Scientist: The target is a DUF2789 domain-containing protein from Pseudomonadaceae: MEMPIHKLSTLFDQLGLKSDPASIDAFIGSHMLPDGIKVSEAPFWSPSQAALLKEELLDDADWAPIVDELNERLHPRH

The starting nanobody, numbered sequentially along its chain, is: EVQLVESGGGLVQAGGSLGLSCSASGLTSRVNTMGWYRQAPGKQREFVARISALGNADYADTVKGRFTISRDNAKNTVYLQMNSLKPEDTAVYYCSSETLRGTHYWGQGTLVTVSS

Here is the predicted structure of the unmutated complex.
């Protein structure tokens, strides 16, 4: 069974973000998304981050589940 | 087929600077960690620097403050700027790419010789 924080840390590192568990939790807590806004469309990404998510990560079988996990964590009601 | 091709190696005097580049082709995804390793004669290959897709960089202690890694994702190219070179930096420098699944691709290497 995969460890979500470990996989999420590699996503954060590739996005150019601090990737330790505390930094990930802080990011999630300060970037909650309203219902109906997918993580790939979030307004807080830089242009390069948004492009990486939309163009590379969502179509990649290894990365897409990790992006989906981040999306779920950025929405209320865990 | 994945190919990593290094360039920029050569002879340089101690205290000098040299820039290396590595062009990648055949990668199925730009989401990878690219880096540089080096191997001096009679020694094991050692880590020098790595950089994530959007720019998180990490360096060996022996090169911190002197070497800078960067990448140009539009060109699939990674660079190593080496400043304040020392004779102990003499080595064959290898470009690398590491995927999420841990597959490691290597270039052929480029020789850097630092004379005193």
């Amino acid at each position: 069974m995969e460890m979500p924080i470990h996989k999420l840390s590699t996503l954060f590192d590739q996005l150019g973000l601090k990737s330790d568990p505390a930094s990930i939790d802080a990011f999630i807590g300060s970037h909650m998304l309203p219902d109906g806004i997918k993580v790939s469309e979030a307004p807080f990404w830089s242009p390069s981050q948004a492009a990486l998510l939309k163009e590379e990560l969502l179509d990649d079988a290894d990365w897409a589940p990790i992006v989906d996990e981040l999306n779920e964590r950025l929405h209320p009601r865990h | 087929e994945v190919q990593l091709v290094e360039s920029g190696g050569g002879l340089v005097q101690a205290g000098g600077s040299l820039g290396l580049s590595c062009s990648a082709s055949g990668l199925t995804s730009r989401v990878n960690t690219m880096g540089w390793y080096r191997q001096a004669p009679g020694k094991q290959r050692e880590f020098v620097a790595r950089i994530s897709a959007l720019g998180n960089a990490d360096y060996a202690d022996t090169v911190k403050g002197r070497f800078t890694i960067s990448r140009d994702n539009a060109k699939n190219t990674v660079y190593l700027q080496m400043n304040s070179l020392k004779p102990e930096d003499t080595a064959v420098y290898y470009c690398s790419s590491e995927t999420l699944r841990g597959t490691h691709y290597w270039g052929q290497g480029t020789l850097v010789t630092v004379s005193s």

Colleague: Every structure and outcome here comes from computation, with no affinity actually measured.

Scientist: The first trial pairs S52->G with L100->T. The binder's S52, in CDR2, hydrogen-bonds to the backbone of target D13 and rests against D13 and Q14, while L100, in CDR3, lies on target W63. How does the pair change predicted binding?

Colleague: It erodes it badly, leaving no reliable pose. Glycine removes a hydroxyl and threonine offers less nonpolar surface, so either could be responsible. The starting design remains the reference, our best so far.

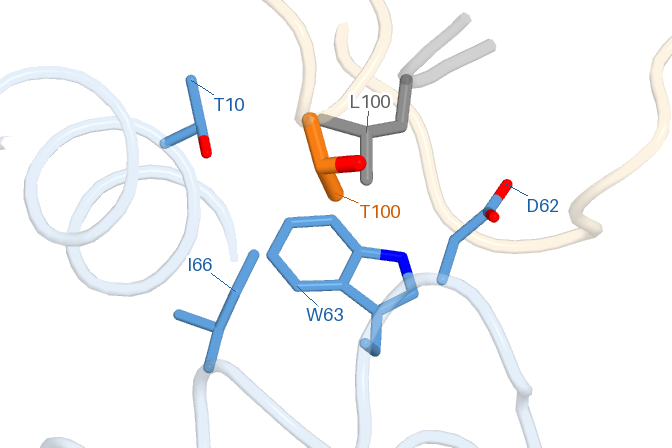
L100->T is shown near target T10, D62, W63 and I66, with the old side chain gray, the new one orange and target residues blue. In every panel, a dashed line is a polar contact in that particular model; the text goes by what most predictions agree on, which may be fewer bonds.

Scientist: How does L100->P look on its own, replacing that leucine on target W63?

Colleague: Unremarkable, with predicted binding about the same, so the reference stays. Proline sits against target D62 and W63, and its backbone hydrogen-bonds to T10. The binder shifts, gaining hydrogen bonds from S29 to target D60 and from V31 to W63, but losing the S52 contacts and bringing its E98 near the like-charged target D13. These changes may cancel out.

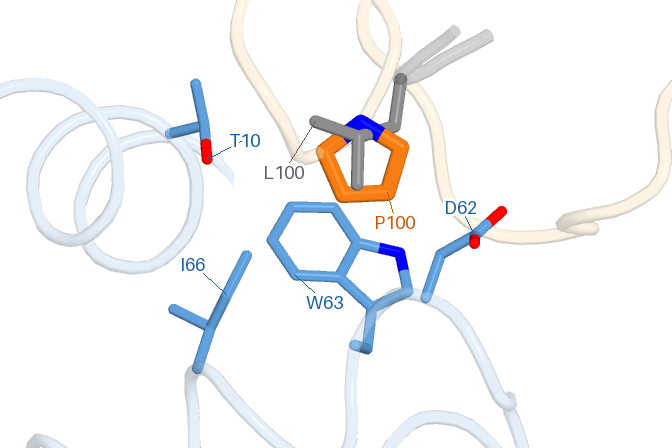
L100->P is shown with target T10, D62, W63 and I66.

Scientist: The binder's L54, in CDR2, shares a backbone hydrogen bond with target Q14 and nestles among Q14, L15, S48, Q49 and L52. Verdict on L54->M?

Colleague: Detrimental in the prediction, and no dependable pose emerges. Methionine is also hydrophobic, but longer and more flexible, so this spot between helices may need leucine's branched shape.

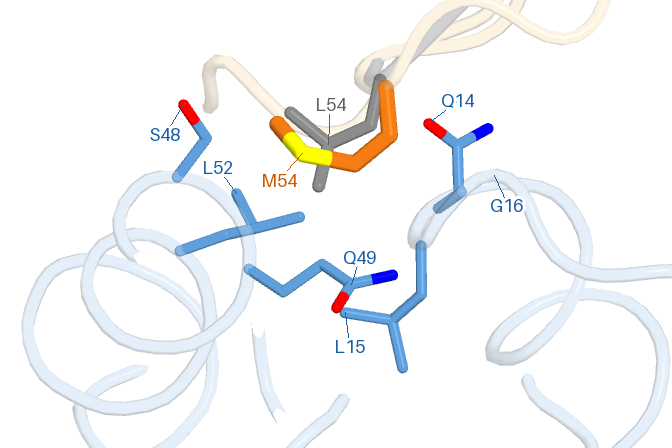
L54->M is shown with target Q14, L15, S48, Q49 and L52.

Scientist: The binder's S29, in CDR1, only grazes target E56. Does S29->N impair binding?

Colleague: No, it improves predicted binding and becomes the reference. Asparagine just brushes target D60, while the binder's L100 gains contact with target I66. A small adjustment in seating may help, though such light contacts explain little.

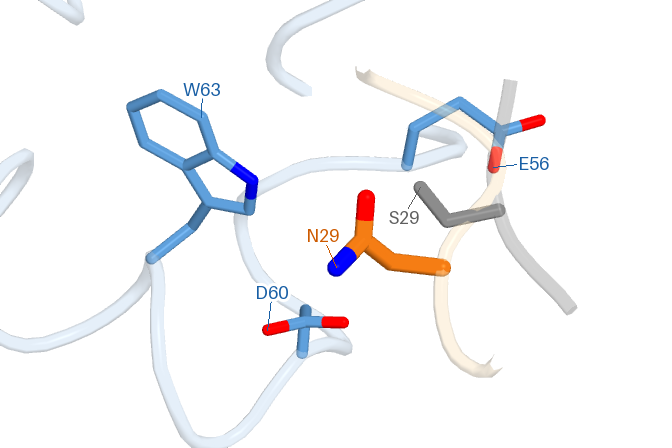
S29->N is shown with target E56, D60 and W63.

Scientist: The binder's A53 touches target Q14 and hydrogen-bonds to it through the backbone, and R101 forms a salt bridge with target D62. What do A53->P and R101->T do together?

Colleague: They sharply weaken predicted binding, and the pose becomes uncertain. Proline has no backbone NH and constrains the loop, while threonine cannot form a salt bridge. This trial cannot separate the two effects.

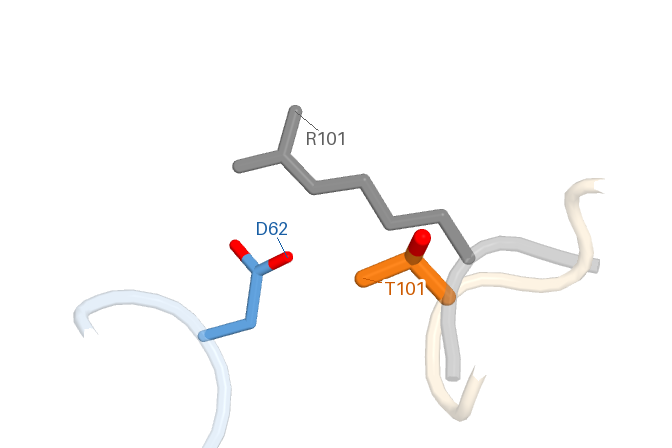
R101->T is shown near target D62, with the variant overlaid on the earlier design's pose.

Scientist: How does A53->G with L100->N look? The alanine contacts target Q14, and the leucine now covers target T10, D62, W63 and I66.

Colleague: Very poor; modelled binding deteriorates and no convincing placement appears. Glycine may loosen CDR2, and asparagine puts a polar amide where a nonpolar side chain met W63 and I66. Either or both could matter.

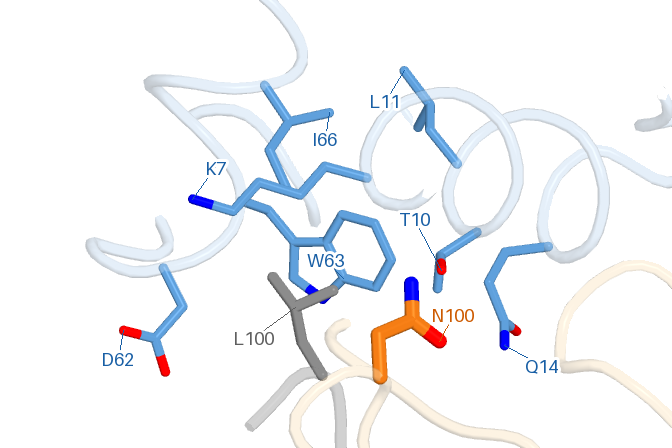
L100->N is shown near target T10, D62, W63 and I66, with the variant superposed on the earlier design's pose.

Scientist: The binder's G102, in CDR3, has no consistent contact with the target. Your verdict on G102->V?

Colleague: Strongly detrimental to predicted binding, with no trustworthy pose. Contacts don't explain it. Glycine can adopt backbone angles that valine cannot, and the loop may need them to present L100 and R101.

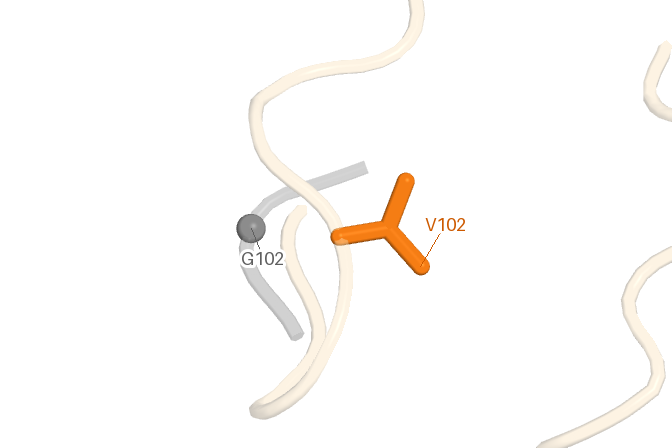
G102->V is shown with no target residue close enough to be drawn.

Scientist: Back to the binder's L54, bonded to the backbone of target Q14 and surrounded by L15, S48, Q49 and L52. Does L54->Y impair binding?

Colleague: Yes, severely in the prediction, and the binder finds no clear position. The ring is probably too bulky. Together with methionine, it suggests that this site is selective about shape.

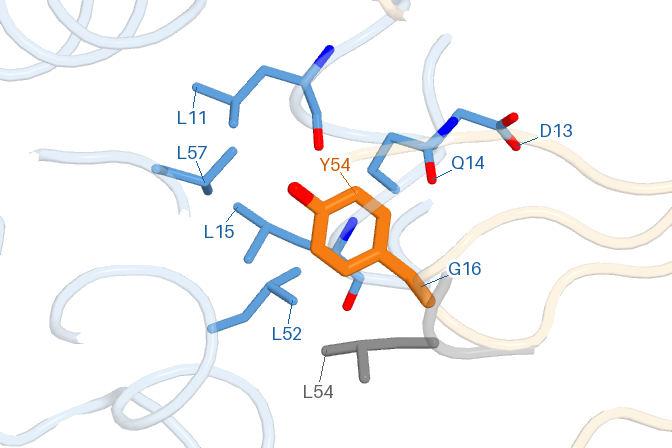
L54->Y is shown near target Q14, L15 and L52, with the variant laid over the earlier design's pose.

Scientist: Explain briefly what L100->G does, given the leucine's contacts with target T10, D62, W63 and I66.

Colleague: It greatly reduces predicted binding and leaves the pose unresolved. Proline was tolerated here, so leucine itself isn't required. Both offer nonpolar surface to W63, whereas glycine offers almost none and makes the loop floppier.

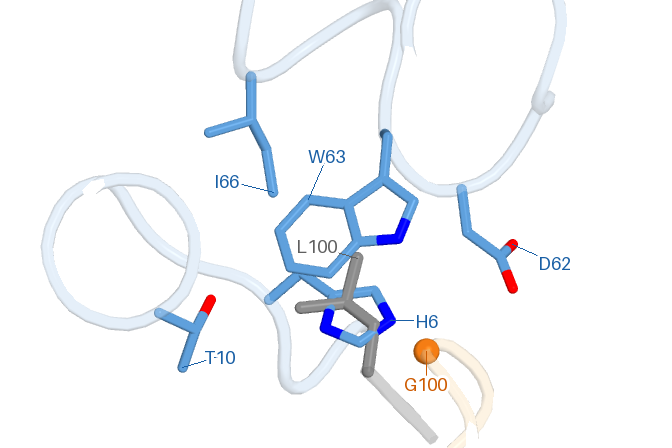
L100->G is shown with target T10, D62, W63 and I66.

Scientist: The binder's T33, in CDR1, hydrogen-bonds to target Q14. How does T33->L look?

Colleague: Poor, with a large fall in predicted binding and no credible pose. Leucine lacks the hydroxyl and adds bulk, which likely leaves the glutamine crowded and short of a partner.

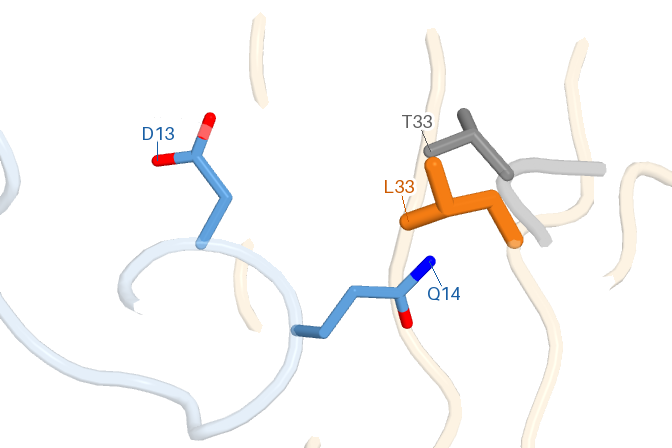
T33->L is shown with target D13 and Q14.

Scientist: Its neighbor in the binder, N32, makes only glancing contact with target Q14. Verdict on N32->W?

Colleague: Highly detrimental, as computed, without a reliable pose. Losing such a faint contact hardly accounts for that. Tryptophan may crowd the interface or distort CDR1.

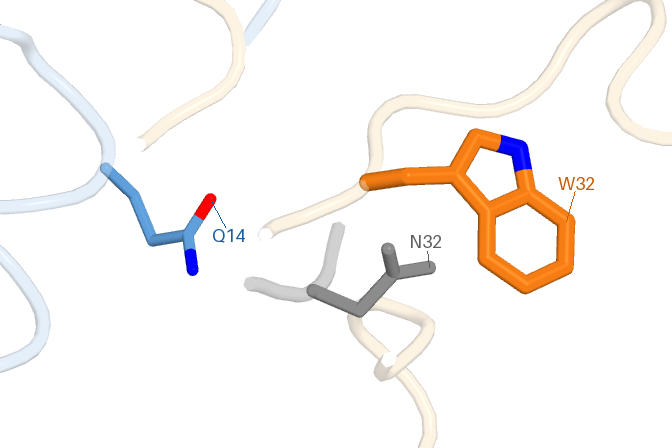
N32->W is shown with target Q14.

Scientist: The binder's N56, in CDR2, hydrogen-bonds to the backbones of target D13 and L17 and to the D13 side chain, and rests on G16. Does N56->E impair binding?

Colleague: Yes, predicted binding is much worse, and no firm pose is found. Asparagine's amide both donates and accepts hydrogen bonds. Charged glutamate only accepts them, and would probably repel D13 as well.

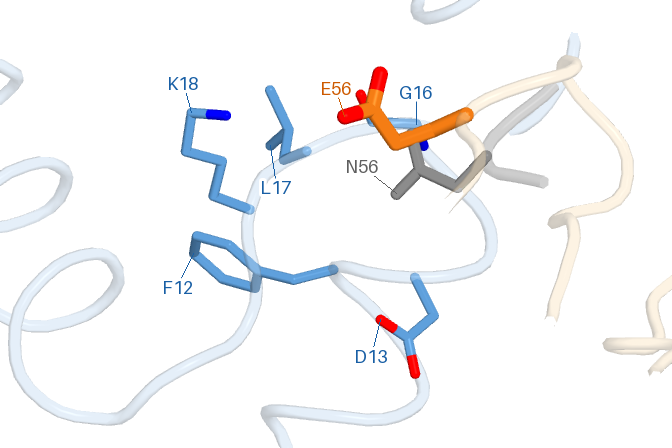
N56->E is shown with target D13, G16, L17 and K18.

Scientist: The binder's R30, in CDR1, forms a salt bridge with target E56. How does R30->S change things?

Colleague: It cuts predicted binding steeply. Serine scarcely reaches E56, and the salt bridge is gone. A long, positively charged side chain seems to suit this acidic stretch of the target.

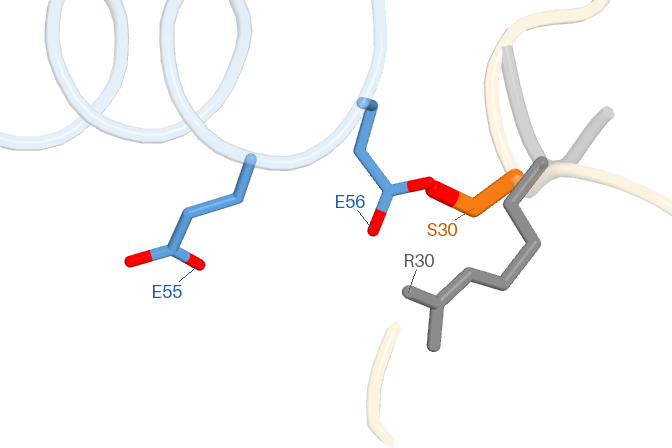
R30->S is shown with target E55 and E56.

Scientist: How does N29->S with N56->I look? The binder's N29 brushes target D60, while N56 bonds to target D13 and L17 and lies against G16.

Colleague: Predicted binding deteriorates greatly, with no dependable pose. Restoring serine makes this simply the starting design plus N56->I. Since that design had a defined pose, the loss points to isoleucine, whose side chain cannot hydrogen-bond.

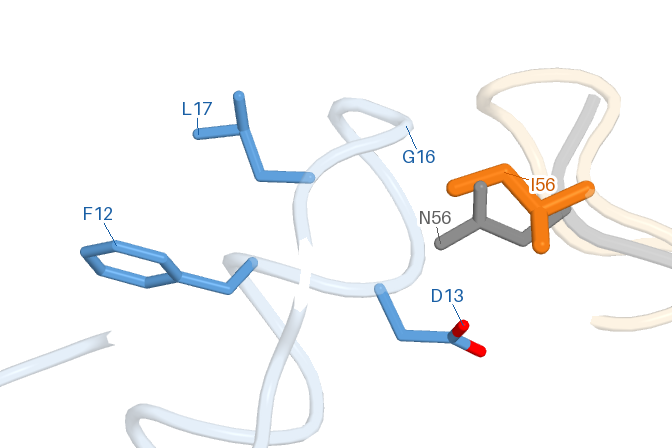
N56->I is shown near target D13, G16 and L17, with the variant placed on the earlier design's pose.

Scientist: The binder's A53 touches target Q14 and bonds to it through the backbone. Verdict on A53->F?

Colleague: Beneficial in the prediction, so it joins N29 in the new reference. Phenylalanine keeps both interactions with Q14 and also reaches target L52. The ring probably covers hydrophobic surface that alanine was too short to use.

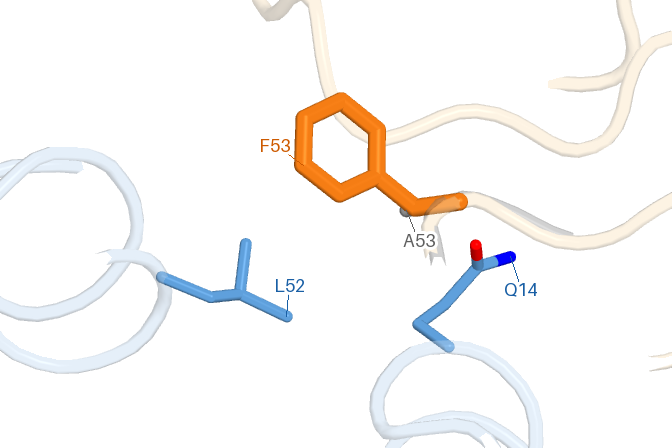
A53->F is shown with target Q14 and L52.

Scientist: Does N56->R impair binding? It replaces the binder's asparagine that rests on target G16 and hydrogen-bonds to D13 and L17.

Colleague: Yes, by a wide predicted margin. Arginine lies against target G16 and K18 but makes none of those hydrogen bonds. The binder also loses a salt bridge from R50 to target D13, and R101 no longer packs against target D62. With glutamate and isoleucine, this suggests that the site needs a short, neutral amide.

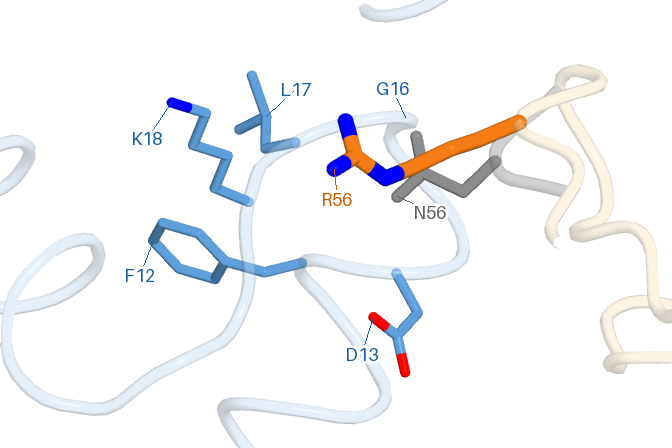
N56->R is shown with target D13, G16, L17 and K18.

Scientist: What do S52->Y and L100->P do together? The serine bonds to the backbone of target D13 and touches D13 and Q14, and the leucine covers target T10, D62, W63 and I66.

Colleague: They boost predicted binding, and both enter the reference. Tyrosine lies against D13 and Q14 without serine's hydrogen bond, and proline sits on D62 and W63. The binder gains hydrogen bonds from N29 to target D62 and from the V31 backbone to W63, and F53 trades packing on target Q14 for E56. The R50 salt bridge and L54's backbone bond to Q14 are lost.

A broad ring and a stiffer CDR3 may seat the binder better. Proline alone was neutral, but in an earlier design, so the gain can't be assigned to tyrosine alone.

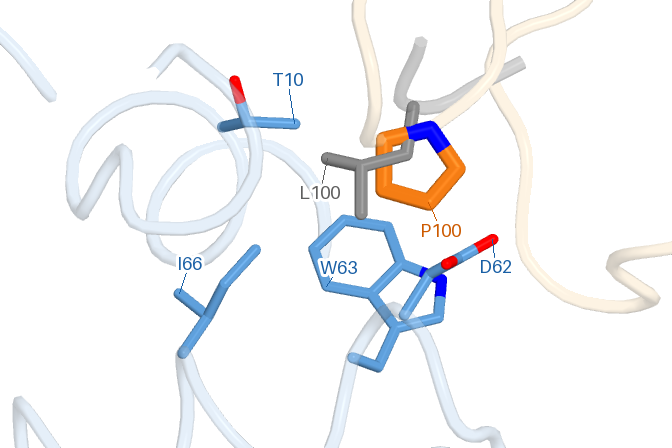
L100->P is shown with target T10, D62, W63 and I66.

Scientist: The binder's P100 rests on target D62 and W63, and R101 packs against D62 and forms a salt bridge with it. How does P100->E with R101->K look?

Colleague: Poor; predicted binding falls a long way, so the reference stands. Lysine keeps the packing and the salt bridge. Glutamate still touches D62 and W63, but brings negative charge close to target D60 and D62. Repulsion is a plausible cause, although neither substitution is tested alone.

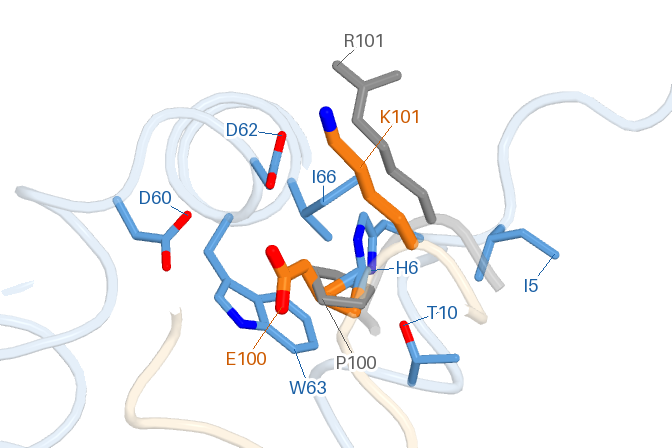
P100->E and R101->K are shown with target T10, D60, D62, W63 and I66.

Scientist: Which design is best overall?

Colleague: The one carrying S29->N, S52->Y, A53->F and L100->P. It has a confidently modelled interface and is predicted to bind far better than the start: EVQLVESGGGLVQAGGSLGLSCSASGLTNRVNTMGWYRQAPGKQREFVARIYFLGNADYADTVKGRFTISRDNAKNTVYLQMNSLKPEDTAVYYCSSETPRGTHYWGQGTLVTVSS

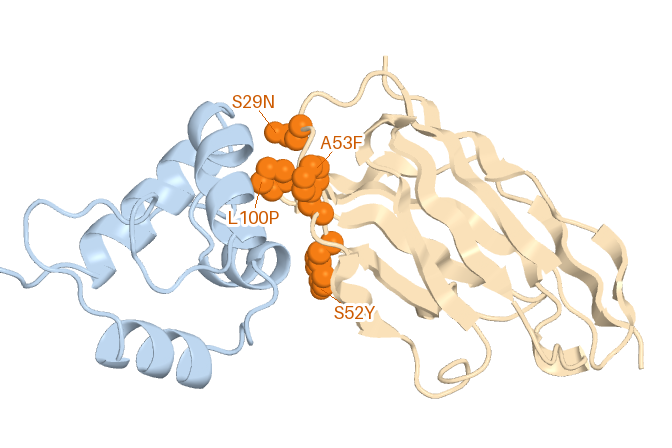
The final complex shows the target in pale blue and the binder in pale orange, with side chains that differ from the start as orange spheres.

Scientist: So what does this target want from a binder?

Colleague: The predictions favor close nonpolar packing on its helices. On the binder, that means leucine at 54 among target L15, S48, Q49 and L52, phenylalanine at 53 against L52 and E56, and proline or leucine at 100 on W63. Binder V31, never varied, spans target Q14, L52, E56, L57 and W63. Tyrosine at 52, over target D13 and Q14, is favored in combination with P100.

Around that core, they favor specific polar partners: binder T33 for target Q14, N56 for the D13 backbone, and N29 for the loop residues D60 and D62. Positive charges meet the acidic surface, with binder R30 at target E56 and R101 at D62.

They argue against glycine or negative charge at binder position 100, replacing L54 or N56, and removing the charge at 30. Added bulk at 32, 33 or 102 also fares badly, even where the original residue hardly meets the target.